A nanobody against a bacterial acetyltransferase

A tryptophan, set in a helix among aromatic and aliphatic neighbours, marked the site on this target, a ribosomal protein N-acetylase from the Terrabacteria group. Aspartates and polar loops lay nearby. All structures and effects on binding here were a prediction model's estimates, presumably sensible but never measured.

The target sequence was: MSCVLETIRLQLRSCQIEDVQIVHMLWINDCIRYFLFDNRVISLDEAQSFVEDSLANFEQHGYGIWLVFERGNDSLVGFAGFLPSQQGTPSLIYGIHPDRWGCGYATEAASAVLNYALENLALSKVRADVDEPNVASVRVLEKLRMRRIGDAIVNGHPLIYFERSRSEESINS

The starting binder, a nanobody of 115 residues, was: QLQLVESGGGLVQAGGSMRLSCAASRNIKFYEVGWHRQAPGKQRELVAKIYLTTPYYADSVKGRFTISRDNTKNTVYLQMNSLKVEDTAVYYCAAYRGLNLEQYWGQGTQVTVSS

Backbone model:
Amino acid sequence: MSCVLETIRLQLRSCQIEDVQIVHMLWINDCIRYFLFDNRVISLDEAQSFVEDSLANFEQHGYGIWLVFERGNDSLVGFAGFLPSQQGTPSLIYGIHPDRWGCGYATEAASAVLNYALENLALSKVRADVDEPNVASVRVLEKLRMRRIGDAIVNGHPLIYFERSRSEESINS
Amino acid sequence: QLQLVESGGGLVQAGGSMRLSCAASRNIKFYEVGWHRQAPGKQRELVAKIYLTTPYYADSVKGRFTISRDNTKNTVYLQMNSLKVEDTAVYYCAAYRGLNLEQYWGQGTQVTVSS
């Protein structure tokens, strides 16, 4: 069953098994794969495994990976969503085609999935990790009012960690 | 959620051999899986890793250690031959998959090499 979110300019729908080729094409784009897959060109089978994981995550958690389209023309813009983590707090992910950067699409798409996670799923908090050199993504997370909570080197990559809590819990303090 | 459990550690004499296993709670075919070790008072260091069929080895273990995987058992192995006292450490399994850059870690298994 597809999960659909809408914004002023975008429609986000949960990726389905029929989307594997679209997902693969998006994720092998050299600008997207640079930080997402350490510049590796993943195979179609590997993309399918991520889509299958997303389907299972939607079933188990109510979140996964959404594909992002422009409203009205169904042009693929990117992806946004959440992955489960070992510590239990889901991690925000997103990527927008580089020709669409600077238009606010990353912030718009990520805000939609963030609001869904915090309000509709009532999650207490979400996190994000980003490569330190990925200045565009750092700026998006700051616009989403996510708080920097730390940094680390993971598999040779300097990462920055961000977190955002559901606003109702701050009122209760 | 991916869980990793190491086994196979223990006490071994220098020059001996030992095989470590890392059992994963789900399919790890597309994960980069590796072994790291930490000796007392030292930083954790990469020993070996494997992605699909392609291994990598730290210079200190090349020719002595072999990493391999069995995707039907969701298990990665580290065969350690010609062990030296300096190989004494806690050995950790780690798994990495792109997309969110998170590494998953096991609890570790002690390897002690006696002279």

Residues were numbered sequentially along each chain, without an antibody scheme, and every swap was in the binder.

The first mutant, L99W, changed a CDR3 leucine that lay against the target's Trp27, Leu36, Phe37, Phe50, Leu83 and Ile93. It ranked better than the start and was carried forward. Trp99 lost a backbone hydrogen bond to Leu36 but kept all these neighbours and also reached target Ile65. The larger ring probably filled the hydrophobic pocket more completely.

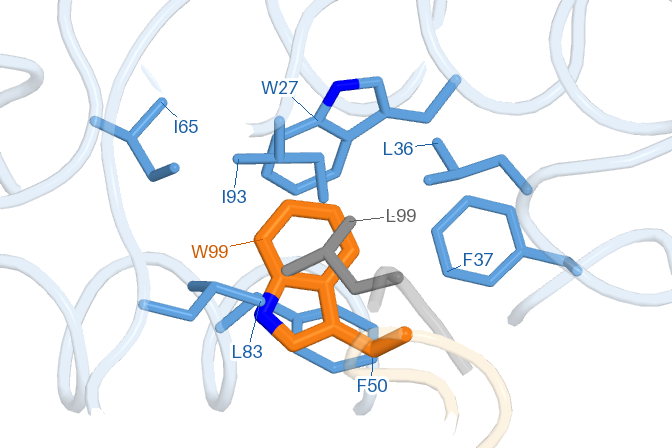
L99W, with the old side chain gray, the new one orange, and target residues including Trp27, Phe50 and Ile65 blue. Only one of the repeated predictions is pictured each time, with dashes for its possible hydrogen bonds; only those that persist from model to model count as bonds in the text.

L101K replaced a CDR3 leucine resting on the target's Asp129 and Leu159. The swap was predicted to strengthen binding and was kept. Lys101 preserved that packing, formed salt bridges with target Asp38 and Asp131, and hydrogen-bonded to the backbone of Phe35, while binder Tyr96 gained a bond to Asp38. Lysine apparently suited this acidic patch by offering a hydrocarbon stem with a positive tip.

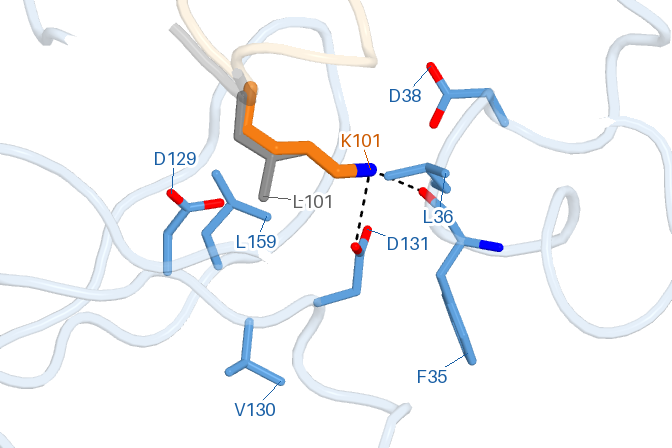
L101K beside target Phe35, Asp38, Asp129, Asp131 and Leu159.

Next along the loop, Glu102 touched the target's Ser85 and Gln86 and hydrogen-bonded to the Gln86 backbone. E102H ranked worse than the best design so far. Histidine still bonded to Gln86, but the packing disappeared, as did a backbone bond from binder Gln103 to Gln86, suggesting a looser fit against this target loop.

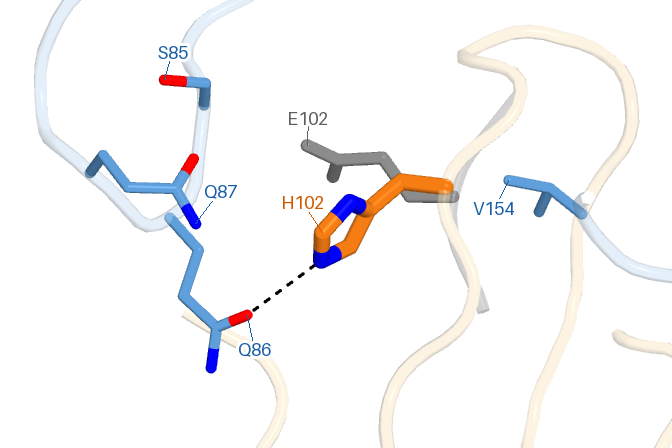
E102H with target Ser85, Gln86 and Gln87.

Q103N shortened a CDR3 glutamine that hydrogen-bonded to the target's Gln86 and Asn155. Predicted binding weakened. Asn103 only grazed those residues, and binder Tyr96 lost its bond to target Asp38, though these losses alone did not establish the cause.

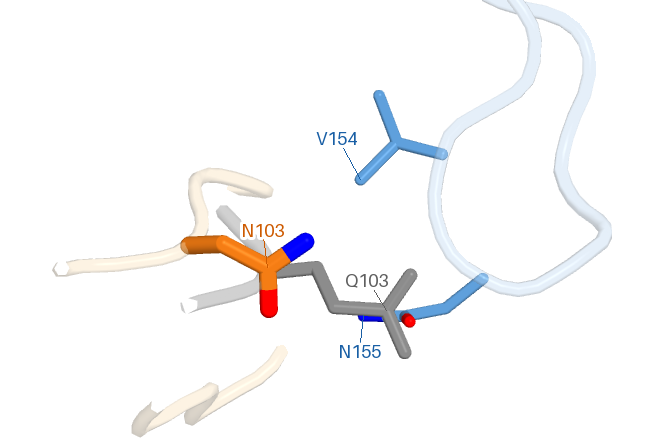
Q103N near target Val154 and Asn155.

Arg97, in CDR3, lay along a target helix, bonding to Ser49, leaning on Phe50 and forming a salt bridge with Asp53. The R97T mutant ranked worse. Threonine made no lasting contact with the target, presumably because it lacked both the reach and the charge of arginine.

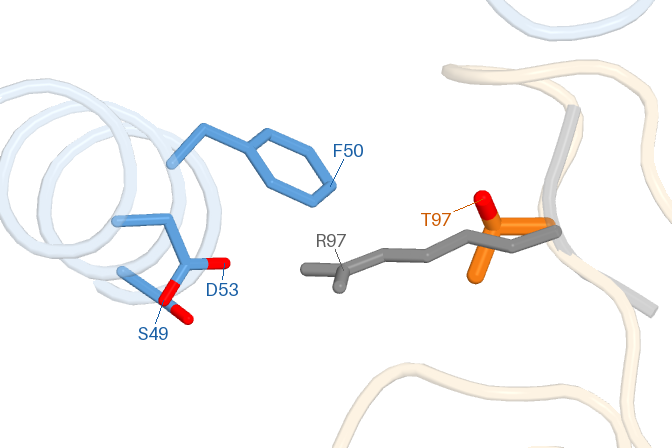
R97T with target Ser49, Phe50 and Asp53.

K101Y put an aromatic ring in place of the lysine that paired with the target's Asp38 and Asp131. It ranked far worse. Tyr101 settled against target His157 and Leu159, but the salt bridges and the bond to the Phe35 backbone were gone. Together with the earlier leucine, this suggested that packing could not stand in for positive charge here.

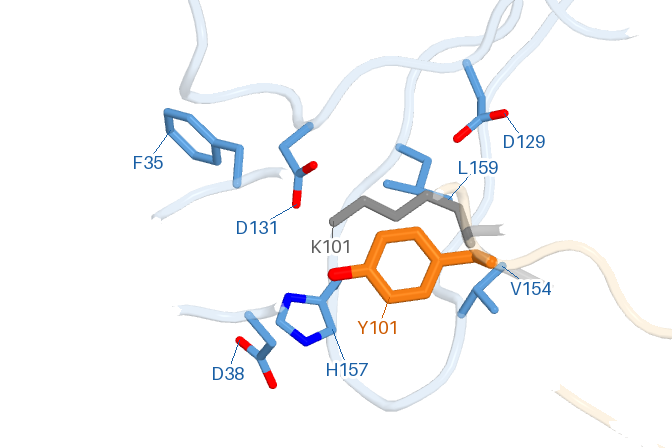
K101Y among target Asp38, Asp131, His157 and Leu159.

G98N gave a side chain to a CDR3 glycine that only brushed the target's Leu36 and Asp38. The ranking hardly moved, and glycine stayed. Asn98 met target Phe37 and hydrogen-bonded to Asp38, but binder Arg97 and Gln103 gave up bonds to target Ser49 and Asn155. The new contacts may have only just repaid the cost of accommodating a polar amide.

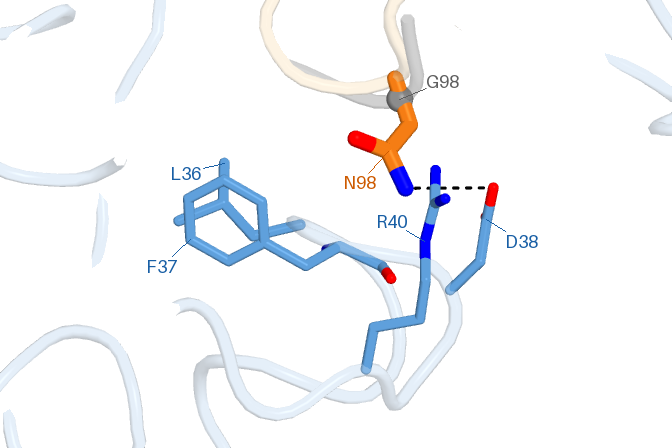
G98N beside target Leu36, Phe37, Asp38 and Arg40.

E102R reversed the charge of the glutamate lying on the target's Ser85 and Gln86. This swap was predicted to weaken binding. Arg102 scarcely reached that loop, and binder Arg97 traded its salt bridge with target Asp53 for one with Glu46. As with histidine, poorer seating at Gln86 was a likely cause, despite a new salt bridge between binder Glu32 and target Arg40.

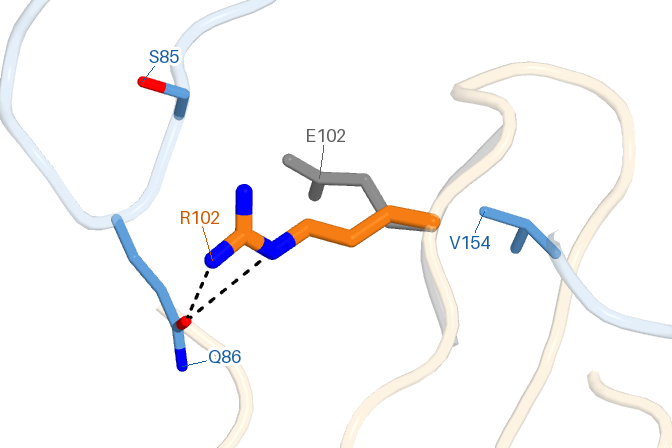
E102R with target Ser85, Gln86 and Val154.

Q103A cut the glutamine bonded to the target's Gln86 and Asn155 down to a methyl group. It ranked level with the best design so far and was not adopted. Ala103 lost those bonds, while binder Tyr104 and Trp105 gained bonds to target Pro84 and Gln86, perhaps in compensation. Glutamine thus seemed dispensable, and the contacts did not fully explain why asparagine had fared worse.

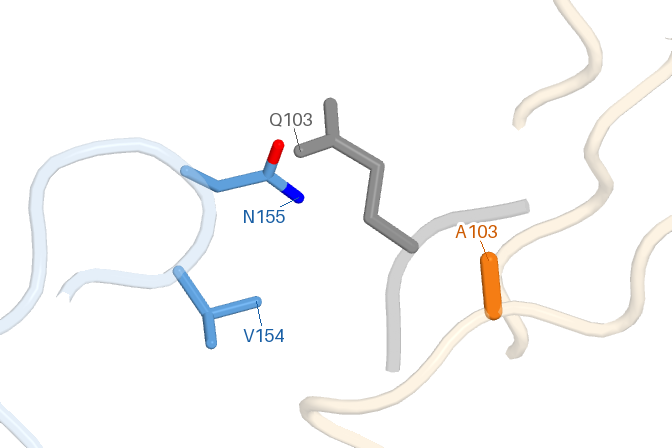
Q103A near target Val154 and Asn155.

In CDR1, Phe30 covered Asp45, Glu46 and Ser49 on a target helix. With F30R, the design ranked worse. Despite the acids nearby, Arg30 found no stable partner, so the swap seemed to surrender packing without earning a salt bridge.

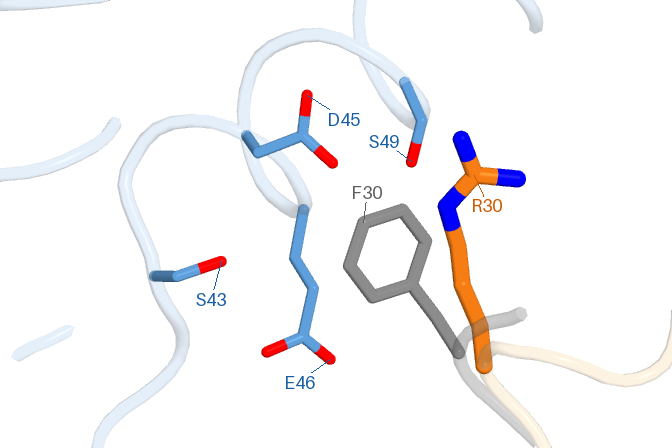
F30R with target Asp45, Glu46 and Ser49.

G98A added a methyl group to the glycine that skimmed the target's Leu36 and Asp38. This mutant ranked better and became the best design so far. Ala98 nestled against target Phe37 and Asp38, although binder Arg97 and Gln103 lost the same bonds as with G98N. The methyl plausibly filled a small gap without burying a polar group, and may also have stiffened the loop.

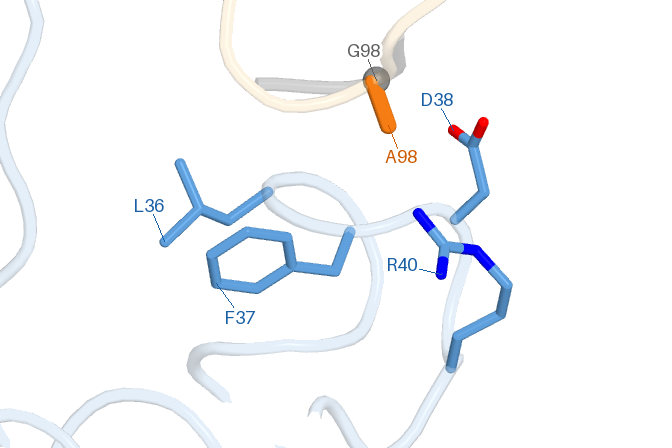
G98A beside target Leu36, Phe37, Asp38 and Arg40.

N100Y enlarged a CDR3 asparagine in only glancing contact with the target's Leu83 and Asp129. Predicted binding was essentially unchanged, so asparagine remained. Tyr100 rested on Leu83 and hydrogen-bonded to target Asp53, while binder Arg97 moved its salt bridge from Asp53 to Glu46. Contacts appeared to be redistributed with little net gain.

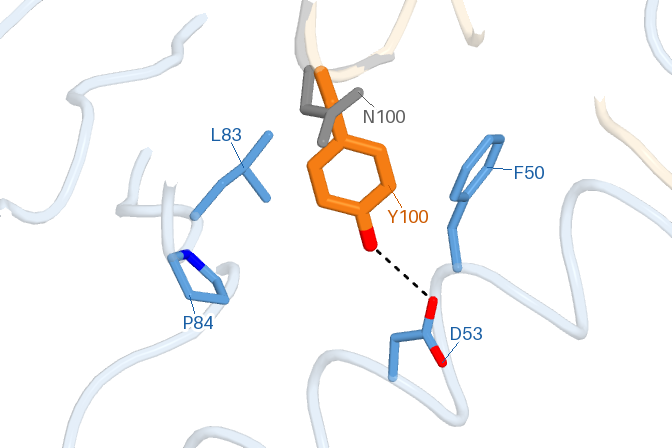
N100Y with target Phe50, Asp53 and Leu83.

R26K exchanged one basic residue for another at a CDR1 position with no persistent target contact. It ranked about the same and was set aside. Lys26 was equally unengaged, which probably explained the indifference.

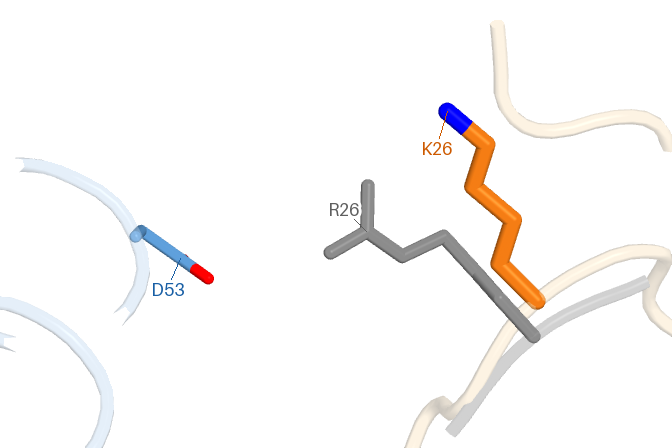
R26K shown with target Asp53.

A98Y placed a large ring where alanine met the target's Phe37 and Asp38. The mutant ranked worse. Tyr98 kept those contacts and extended to target Arg40, but Asp38 lost its hydrogen bond with binder Tyr96 and its salt bridge with binder Lys101. The extra bulk probably disturbed that polar network.

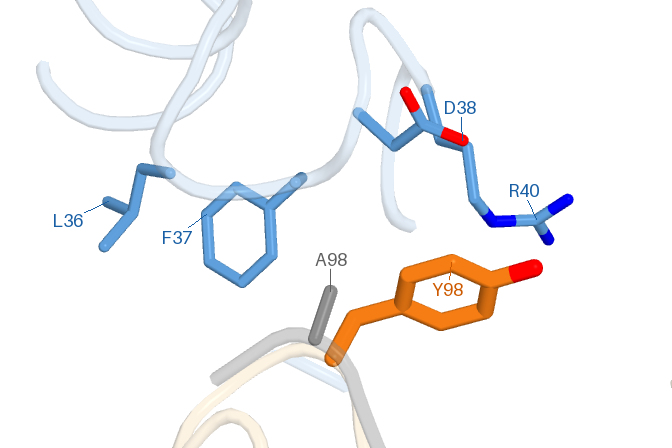
A98Y beside target Phe37, Asp38 and Arg40.

Glu32 of CDR1 hydrogen-bonded to the target's Asn155. The E32Y swap was predicted to weaken binding. Tyr32 bonded to target Arg40 instead, while binder Tyr96 lost hold of target Asp38 and Val154, and binder Ala98 parted from Asp38. The ring may have displaced the neighbouring CDR3.

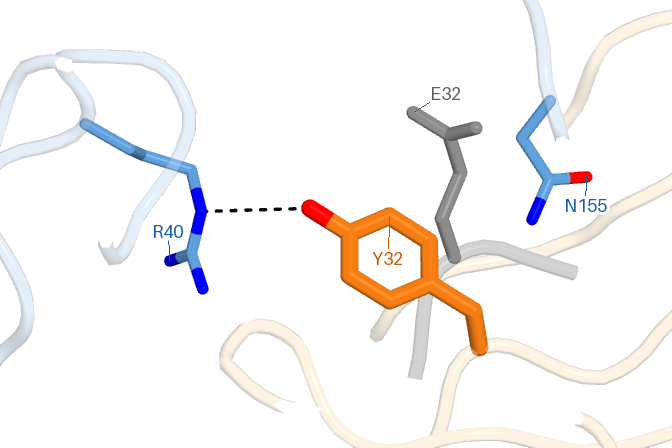
E32Y with target Arg40 and Asn155.

Y96D replaced the CDR3 tyrosine that bonded to the target's Asp38 and lay against Val154 and Asn155. It ranked far worse. Asp96 held no steady contact, and binder Glu32, Ala98 and Gln103 also lost interactions. The tyrosine had probably braced separate target loops, a role ill suited to a short acid near Asp38.

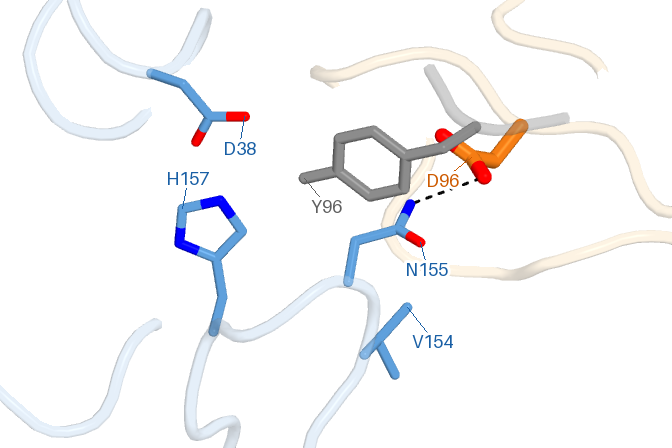
Y96D among target Asp38, Val154, Asn155 and His157.

F30T put a small branched residue in place of the ring covering the target's Asp45, Glu46 and Ser49. The ranking held steady, and phenylalanine was retained. Thr30 touched target Glu46 and Phe50, and binder Lys29 gained a hydrogen bond to Ser49. Unlike arginine, threonine stayed against the helix, which suggested that contact mattered more here than aromaticity.

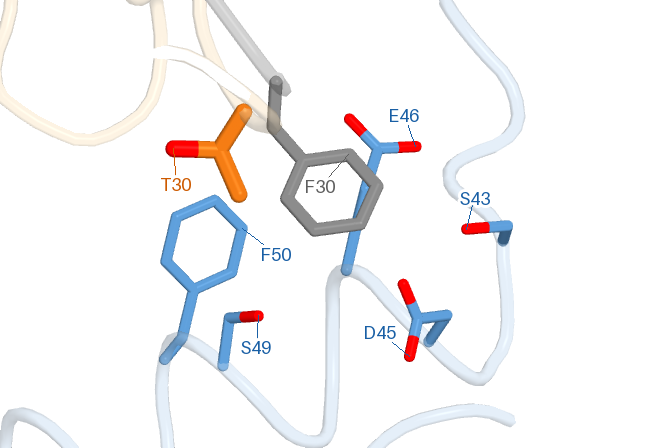
F30T with target Asp45, Glu46, Ser49 and Phe50.

A98E introduced an acid where alanine touched the target's Phe37 and Asp38. Binding was predicted to weaken. Glu98 formed a salt bridge with target Arg40 but sat close to the negative Asp38, which lost its bond to binder Tyr96. Repulsion and crowding likely outweighed the new ion pair.

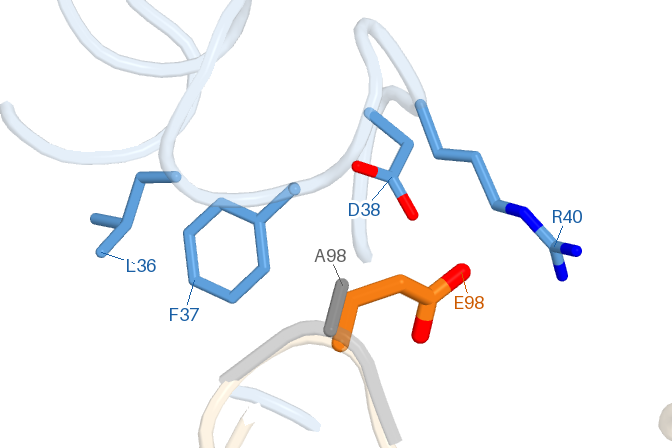
A98E beside target Phe37, Asp38 and Arg40.

The best design overall was G98A/L99W/L101K, which ranked far better than the start and had a confidently predicted interface. Its sequence was: QLQLVESGGGLVQAGGSMRLSCAASRNIKFYEVGWHRQAPGKQRELVAKIYLTTPYYADSVKGRFTISRDNTKNTVYLQMNSLKVEDTAVYYCAAYRAWNKEQYWGQGTQVTVSS

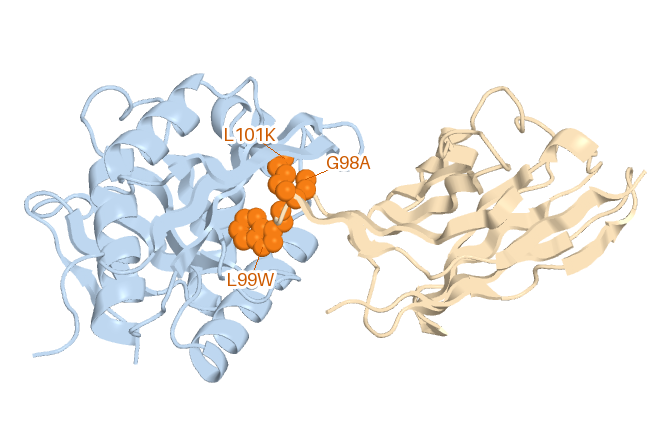
The whole final complex, with the target pale blue, the binder pale orange and the side chains changed by G98A/L99W/L101K as orange spheres.

The predictions favored an interface carried mainly by CDR3. Binder position 99 did best with a large aromatic in the pocket lined by the target's Trp27, and position 101 with a lysine reaching the target's Asp38 and Asp131. A tyrosine at 96 and a small alanine at 98 completed the contacts around Asp38. On the flanks, the predictions preferred arginine at 97 facing target Asp53, glutamate at 102 against target Gln86, and glutamate at 32 by target Asn155. Position 30 accepted phenylalanine or threonine against the helix, though not arginine. Positions 26 and 100 tolerated the swaps tried, and 103 tolerated alanine but not asparagine. The changes to avoid were bulk or negative charge at 98, loss of the binder's Tyr96 or Lys101, and any new contact bought at the expense of the network around the target's Asp38.